# Mutating a nanobody against a YgiT-type zinc finger protein

The site on this Pseudomonas YgiT-type zinc finger protein posed a mixed chemical problem: exposed leucine and methionine side chains lay among acidic residues, so a binder had to cover a greasy surface while accommodating nearby carboxylates. All structures were computed, and every statement about binding derives from a predicted interface, not a measurement.

Target: MNCLICVGVAERIQCHGPWEERDCPECGRYRVSDELLLTLMDQGQIFDVIKTRNWLESQRKEGVTPSIEVHEALLLL

Starting nanobody: QVQLQESGGGLVQAGGSLRLSCAASGYIFGLYITGWYRQAPGKEREFVAAIFTNGRIKYADSVKGRFTISRDNAKNTVYLQMNSLKPEDTAVYYCAALHLGYGIKAYWGQGTQVTVSS

Co-folded model of the target and the binder:
């Protein structure tokens, strides 16, 4: 499975909530909400890799997987 | 690549029903969301309904109770059953899908016209 941010090989973490989760060697472990994914489908947009990685690092706390919501997305174009 | 082909549009009287189909072909492994948008003349495209791979479904408030989205995985086809149609439902209906297999990639069909006469 590929990372949703950088498109590199990543592990998909199975979940039952309204999000997709990945563990990426380059971007780390993160969630992307279903609402954000729906918004990206509507707008045809993709993440800014560098900005998104920096944001994820700023959000990391022990035992907490950062989750990207619609208002936090850092997108190209 | 993924191709989406809509069908089932047409002219119908108010109160009537139509069923739209969206057949997906190509590299369909990795499709996560498939859904419907519509655009009426002079208006912005608006969300109608979507179905997620996990079976979760979302509807726009304006169509709840009248429209039903469903999926046939054997045919790689998503359906929109539209009941109790109103003139306000007149629009070009677009199938859209989100593919997560190679990062995030959205695909759109060419659209199918639905016209609801009073």

Numbering runs sequentially along each chain, without an antibody scheme. Each round mutated the template, the best nanobody so far, which was initially the starting design.

## Round 1: R56G/L98D

Binder R56 formed salt bridges with target D34 and E35, and binder L98 lay against target L37 and M41. Predicted binding strength was lower than the template's. The pose shifted, G56 only grazed target D34, and D98 kept only M41. Losing charge pairs and placing a carboxylate beside hydrophobic residues may both have contributed.

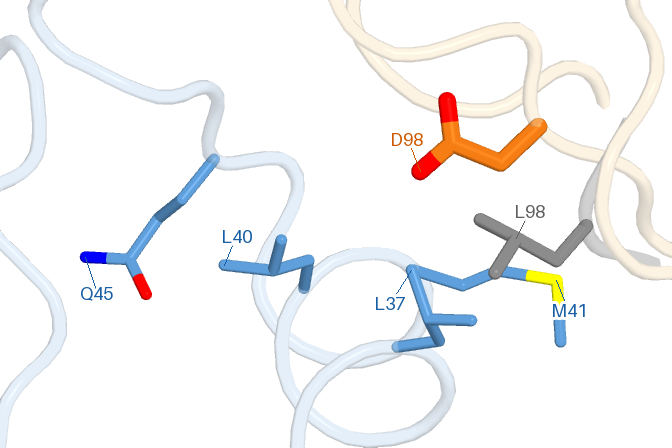
L98D near target L37, L40 and M41, with the old side chain gray, the new orange and target residues blue. Each close-up shows one of several predicted models, with close polar atoms joined by dashes; the description keeps to bonds found in a majority of the models.

## Round 2: I33F/A97P/G103D

Binder I33 contacted target L37, L38 and M41, while A97 brushed target M41 and G103 the target's N-terminal loop. In silico, affinity declined sharply relative to the template. No reliable pose emerged, leaving added bulk, backbone restriction and new charge as inseparable possible causes.

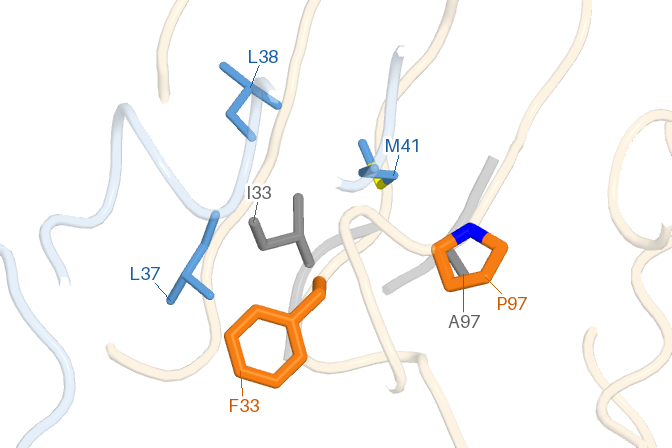
I33F and A97P, overlaid on the earlier pose, near target L37, L38 and M41.

## Round 3: F52N/L98K/I104V

Binder F52 rested on target D34, L98 on target L37 and M41, and I104 on target L4, L40 and F47. The variant was predicted to bind far less avidly than the template. It could not be placed confidently, perhaps because all three mutations reduced hydrophobic character.

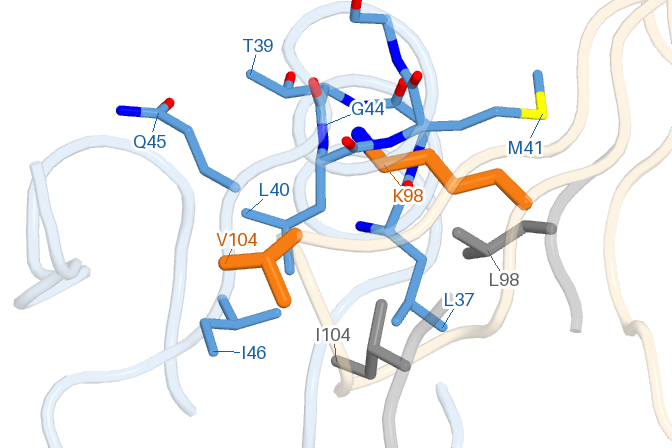
I104V and L98K, overlaid on the earlier pose, near target L37, L40, M41 and I46.

## Round 4: I33L/L98E

Binder I33 and L98 shared target L37 and M41, with I33 also reaching L38. Modelled binding strength fell below the template's. L33 preserved its partners, whereas E98 lost target L37 but hydrogen-bonded to the M41 backbone. That bond probably did not repay the cost of charge on this nonpolar patch.

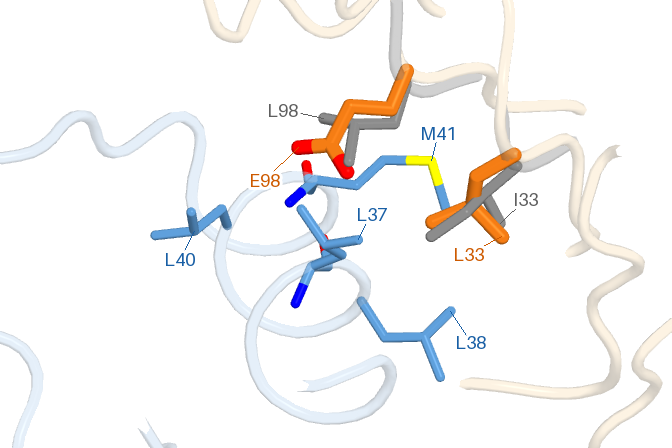
I33L and L98E beside target L37, L38, L40 and M41.

## Round 5: K58Y/A106G

Binder K58 paired with target E35 and touched L38, and binder A106 contacted target M41. Computed affinity was on par with the template, which was retained. Y58 gave up the salt bridge but hydrogen-bonded to target D34 and lay against D34 and L38, while G106 made no lasting contact. Gains and losses may have cancelled.

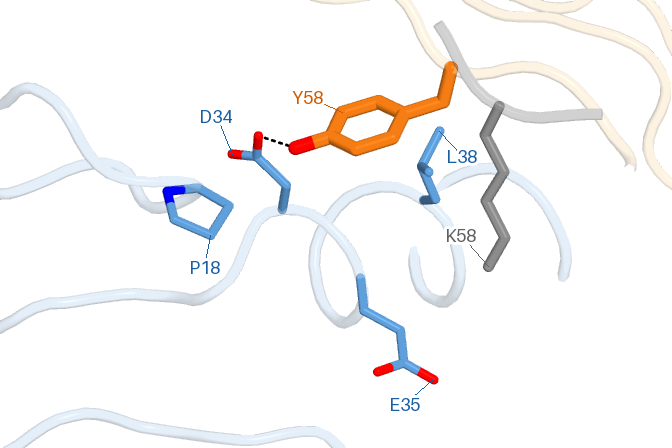
K58Y beside target D34, E35 and L38.

## Round 6: R56L/L98I/G101A

Binder R56 bridged to target D34 and E35, L98 covered target L37 and M41, and G101 skimmed target N2. The variant was expected to bind less avidly than the template. A101 gained a backbone hydrogen bond with target N2, but L56 lost the salt bridges and I98 lost target L37. Side-chain shape, as well as hydrophobicity, may therefore matter at 98.

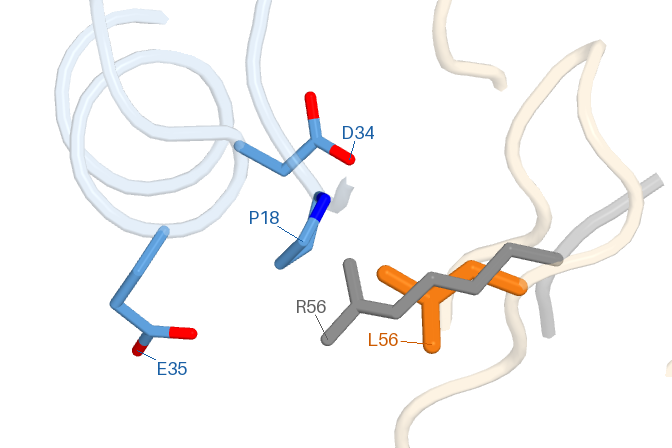
R56L near target P18, D34 and E35.

## Round 7: F52N/L98Y

Binder F52 sat against target D34, and binder L98 against target L37 and M41. Predicted binding strength was far below the template's. As with the earlier F52N variant, no dependable pose was found, although both also replaced L98, so neither position could be blamed alone.

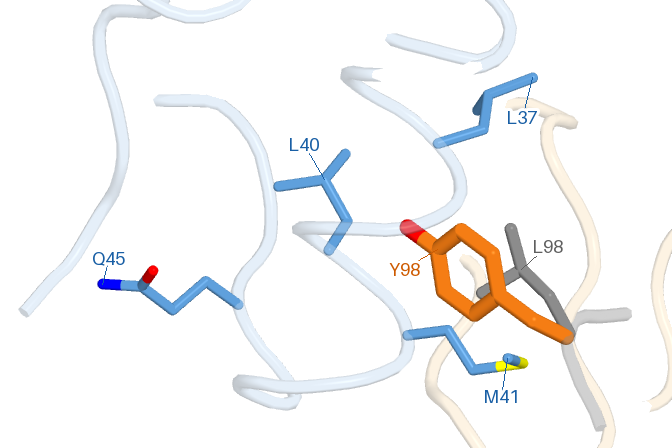
L98Y, overlaid on the earlier pose, near target L37, L40 and M41.

## Round 8: Y32K/G103V

Binder Y32 touched target E20, D34 and L37 and hydrogen-bonded to D34, while G103 grazed the target's N-terminal loop. In silico, affinity matched the template, which stayed in place. K32 found no stable partner despite the nearby acids, V103 reached target I46, and binder T53 hydrogen-bonded to target E20. The tyrosine's contacts appeared replaceable.

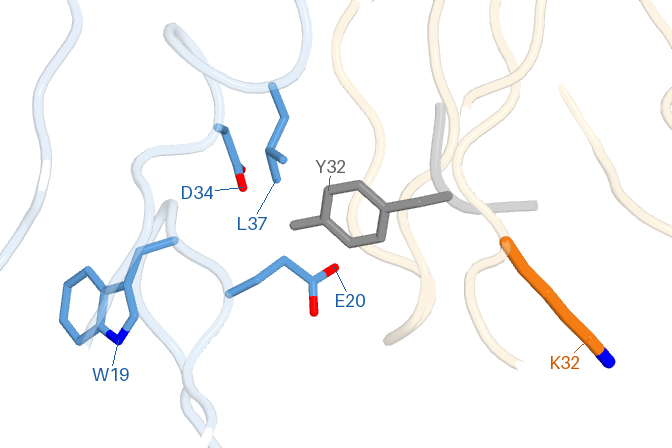
Y32K near target E20, D34 and L37.

## Round 9: Y32V/K58Y/A106S

Binder Y32 contacted target E20, D34 and L37, K58 target E35 and L38, and A106 target M41. The variant was predicted to bind more avidly and became the template. V32 made no persistent contact, Y58 again engaged target D34 and L38, and S106 added a hydrogen bond to the target M41 backbone. Since K58Y had been neutral alongside A106G, the gain plausibly involved the serine's bond, the smaller residue 32, or both.

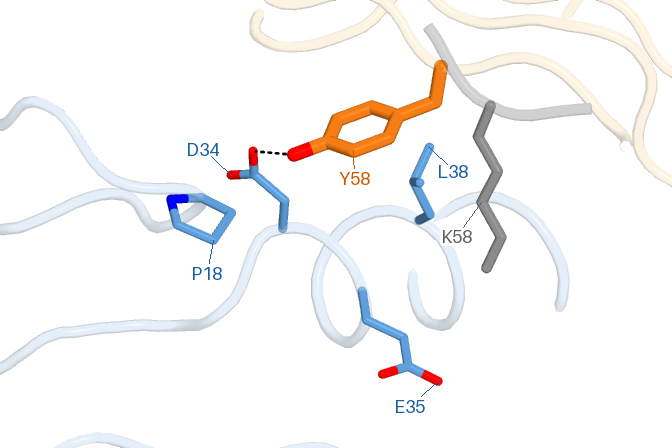
K58Y beside target P18, D34, E35 and L38.

## Round 10: F52S/R56G

Binder F52 now covered target D34, L37 and L38, while R56 formed salt bridges with target E20 and D34 and hydrogen-bonded to the W19 backbone. Modelled binding strength was lower than the template's. Both replacements merely brushed target D34, and were probably too short to cover the leucines or span the acids.

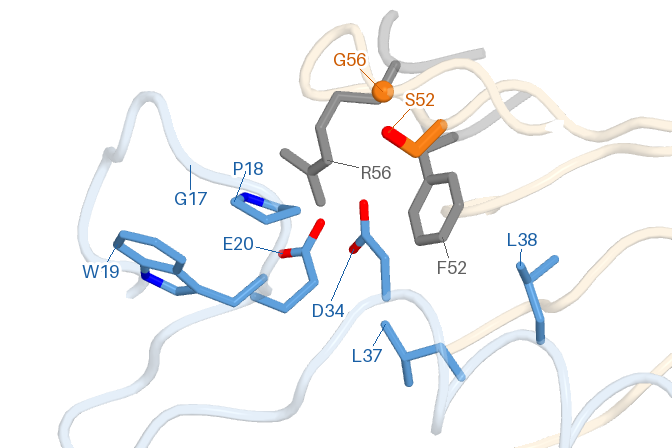
R56G and F52S near target W19, E20, D34, L37 and L38.

## Round 11: N54S/K105E

Binder N54 lightly touched target R12 and E20, and K105 had no regular partner. Computed affinity improved over the template, and both mutations were carried forward. S54 hydrogen-bonded to target E20, E105 remained unengaged, and binder S106 lost its backbone bond. A short hydroxyl may suit that carboxylate, although its contribution was not isolated.

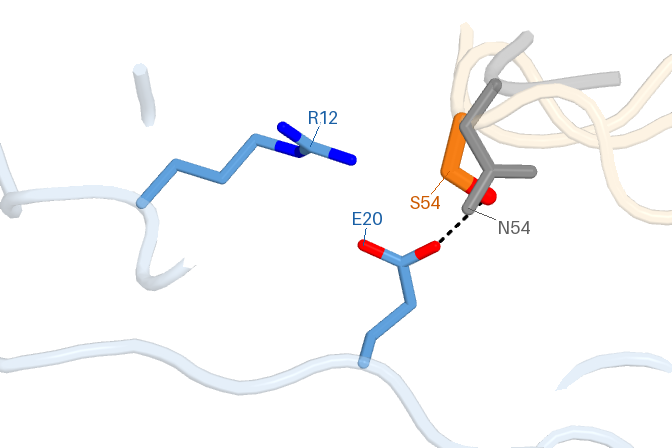
N54S near target R12 and E20.

## Round 12: I28T/G103T

Binder I28 had no consistent target contact, and G103 just reached target V7. The variant was expected to bind more avidly and replaced the template. Neither threonine added contacts, so direct interactions did not explain the gain, though binder S106 recovered its bond to the target M41 backbone.

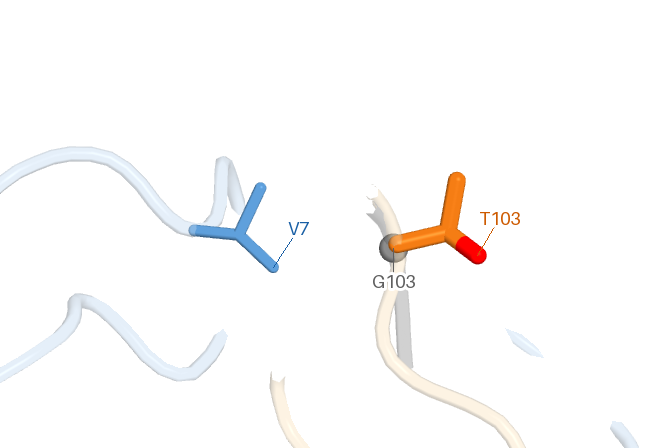
G103T near target V7.

## Round 13: F52L/S106Y

Binder F52 lay across target D34, L37 and L38, and S106 touched target M41 and bonded to its backbone. Predicted binding strength dropped below the template's. L52 lost both leucines. Y106 contacted target L40, M41, G44 and Q45, with new backbone hydrogen bonds, but binder A96 lost target M41 and binder L98 lost target L37. The bulky ring may have displaced neighbouring packing.

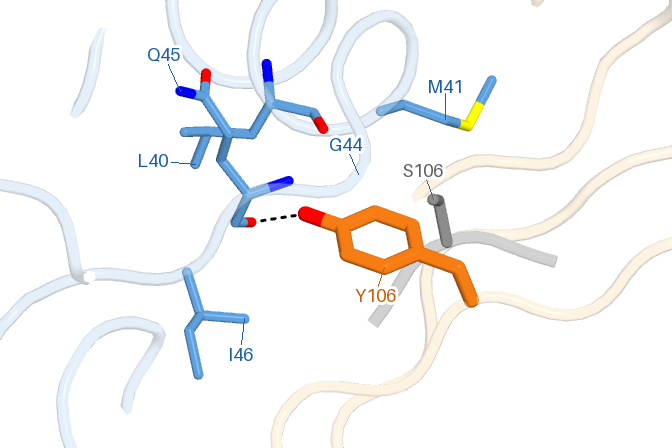
S106Y beside target L40, M41, G44 and Q45.

## Round 14: R56F/S106Y

Binder R56 engaged target W19, E20 and D34, and binder S106 held target M41. In silico, affinity declined steeply relative to the template. F56 lay against target H16, G17 and P18, while Y106 again reached target L40 and Q45. The salt bridges of position 56 disappeared, as did that between binder R45 and target D42, and the new packing apparently could not compensate.

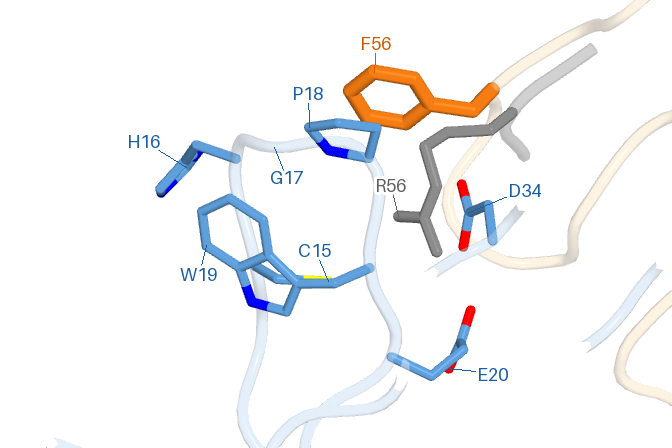
R56F near target H16, G17, P18, E20 and D34.

## Round 15: F52L/S54I/I104V

Binder F52 covered target D34, L37 and L38, S54 bonded to target E20, and I104 now touched target I46. The variant was predicted to bind less avidly than the template. L52 kept only target D34, I54 met E20 without a hydrogen bond, and V104 moved to target L4. Reduced leucine coverage and a nonpolar group against a carboxylate were plausible costs.

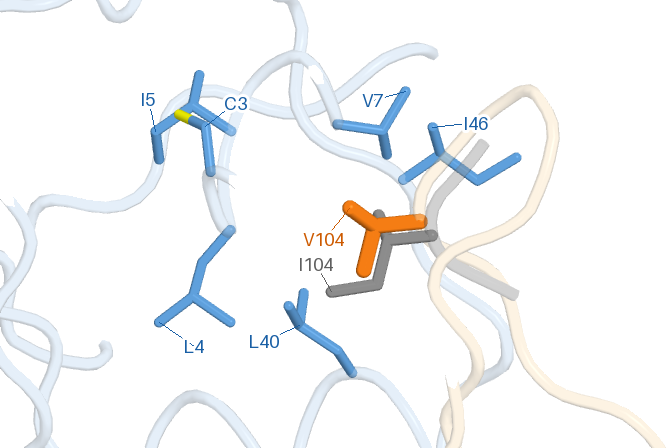
I104V near target L4, V7, L40 and I46.

## Round 16: A97P/G101A

Binder A97 and G101 made only glancing contact with target M41 and V7, respectively. Modelled binding strength was far lower than the template's. Neither replacement held a contact, the pose shifted, and binder I33 left target L37 and L38. Both A97P variants fared very poorly, suggesting that proline distorted CDR3, though it was never tested alone.

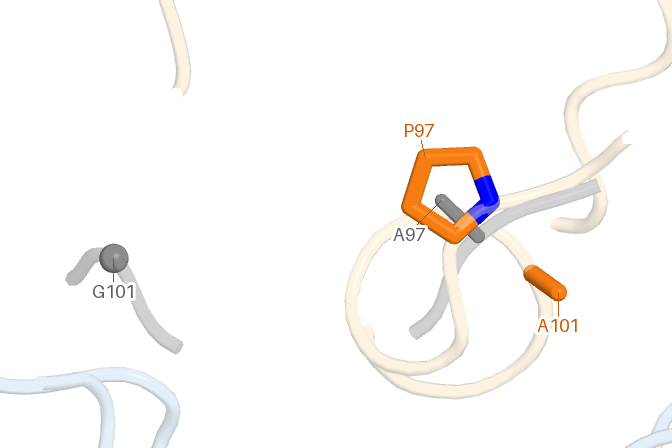
G101A and A97P, with the old binder overlaid on the new pose and no target residue close enough to draw.

## The final design and the target's preferences

The best design came from round 12 and carried I28T/Y32V/N54S/K58Y/G103T/K105E/A106S. Its interface was modelled confidently, and its predicted binding far exceeded the starting design's.

Final nanobody: QVQLQESGGGLVQAGGSLRLSCAASGYTFGLVITGWYRQAPGKEREFVAAIFTSGRIYYADSVKGRFTISRDNAKNTVYLQMNSLKPEDTAVYYCAALHLGYTIESYWGQGTQVTVSS

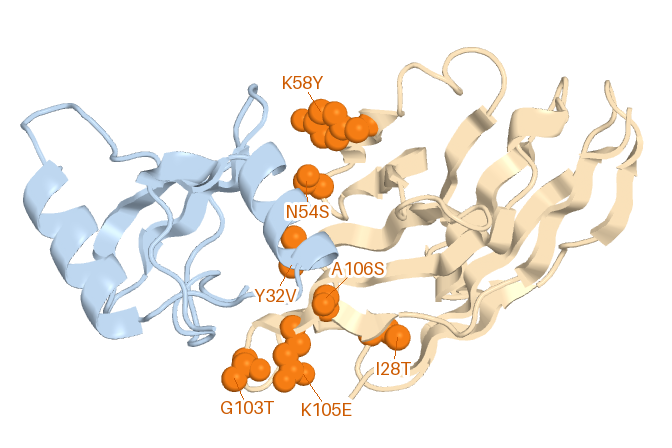
The final complex, with the target pale blue, the binder pale orange and side chains differing from the start as orange spheres.

The predictions favored a hydrophobic core over target L37, L38, L40 and M41, built from aliphatic binder I33 and L98, aromatic F52 and small A96. Binder L100 and I104 extended this cover to target L4 and I46. Around it, they favored partners for the acids: binder R56 bridging target E20 and D34, hydroxyls from binder S54 and Y58 bonding to those same residues, and framework R45 pairing with target D42, which binder Y37 and W108 also contacted. A small serine at binder 106 suited the target M41 backbone, while position 32 needed no direct contact.

Although mutations were always tested in combination, the predictions argued against replacing binder R56 or L98, particularly with a charge at 98, and against shrinking F52, introducing proline at 97 or placing tyrosine at 106.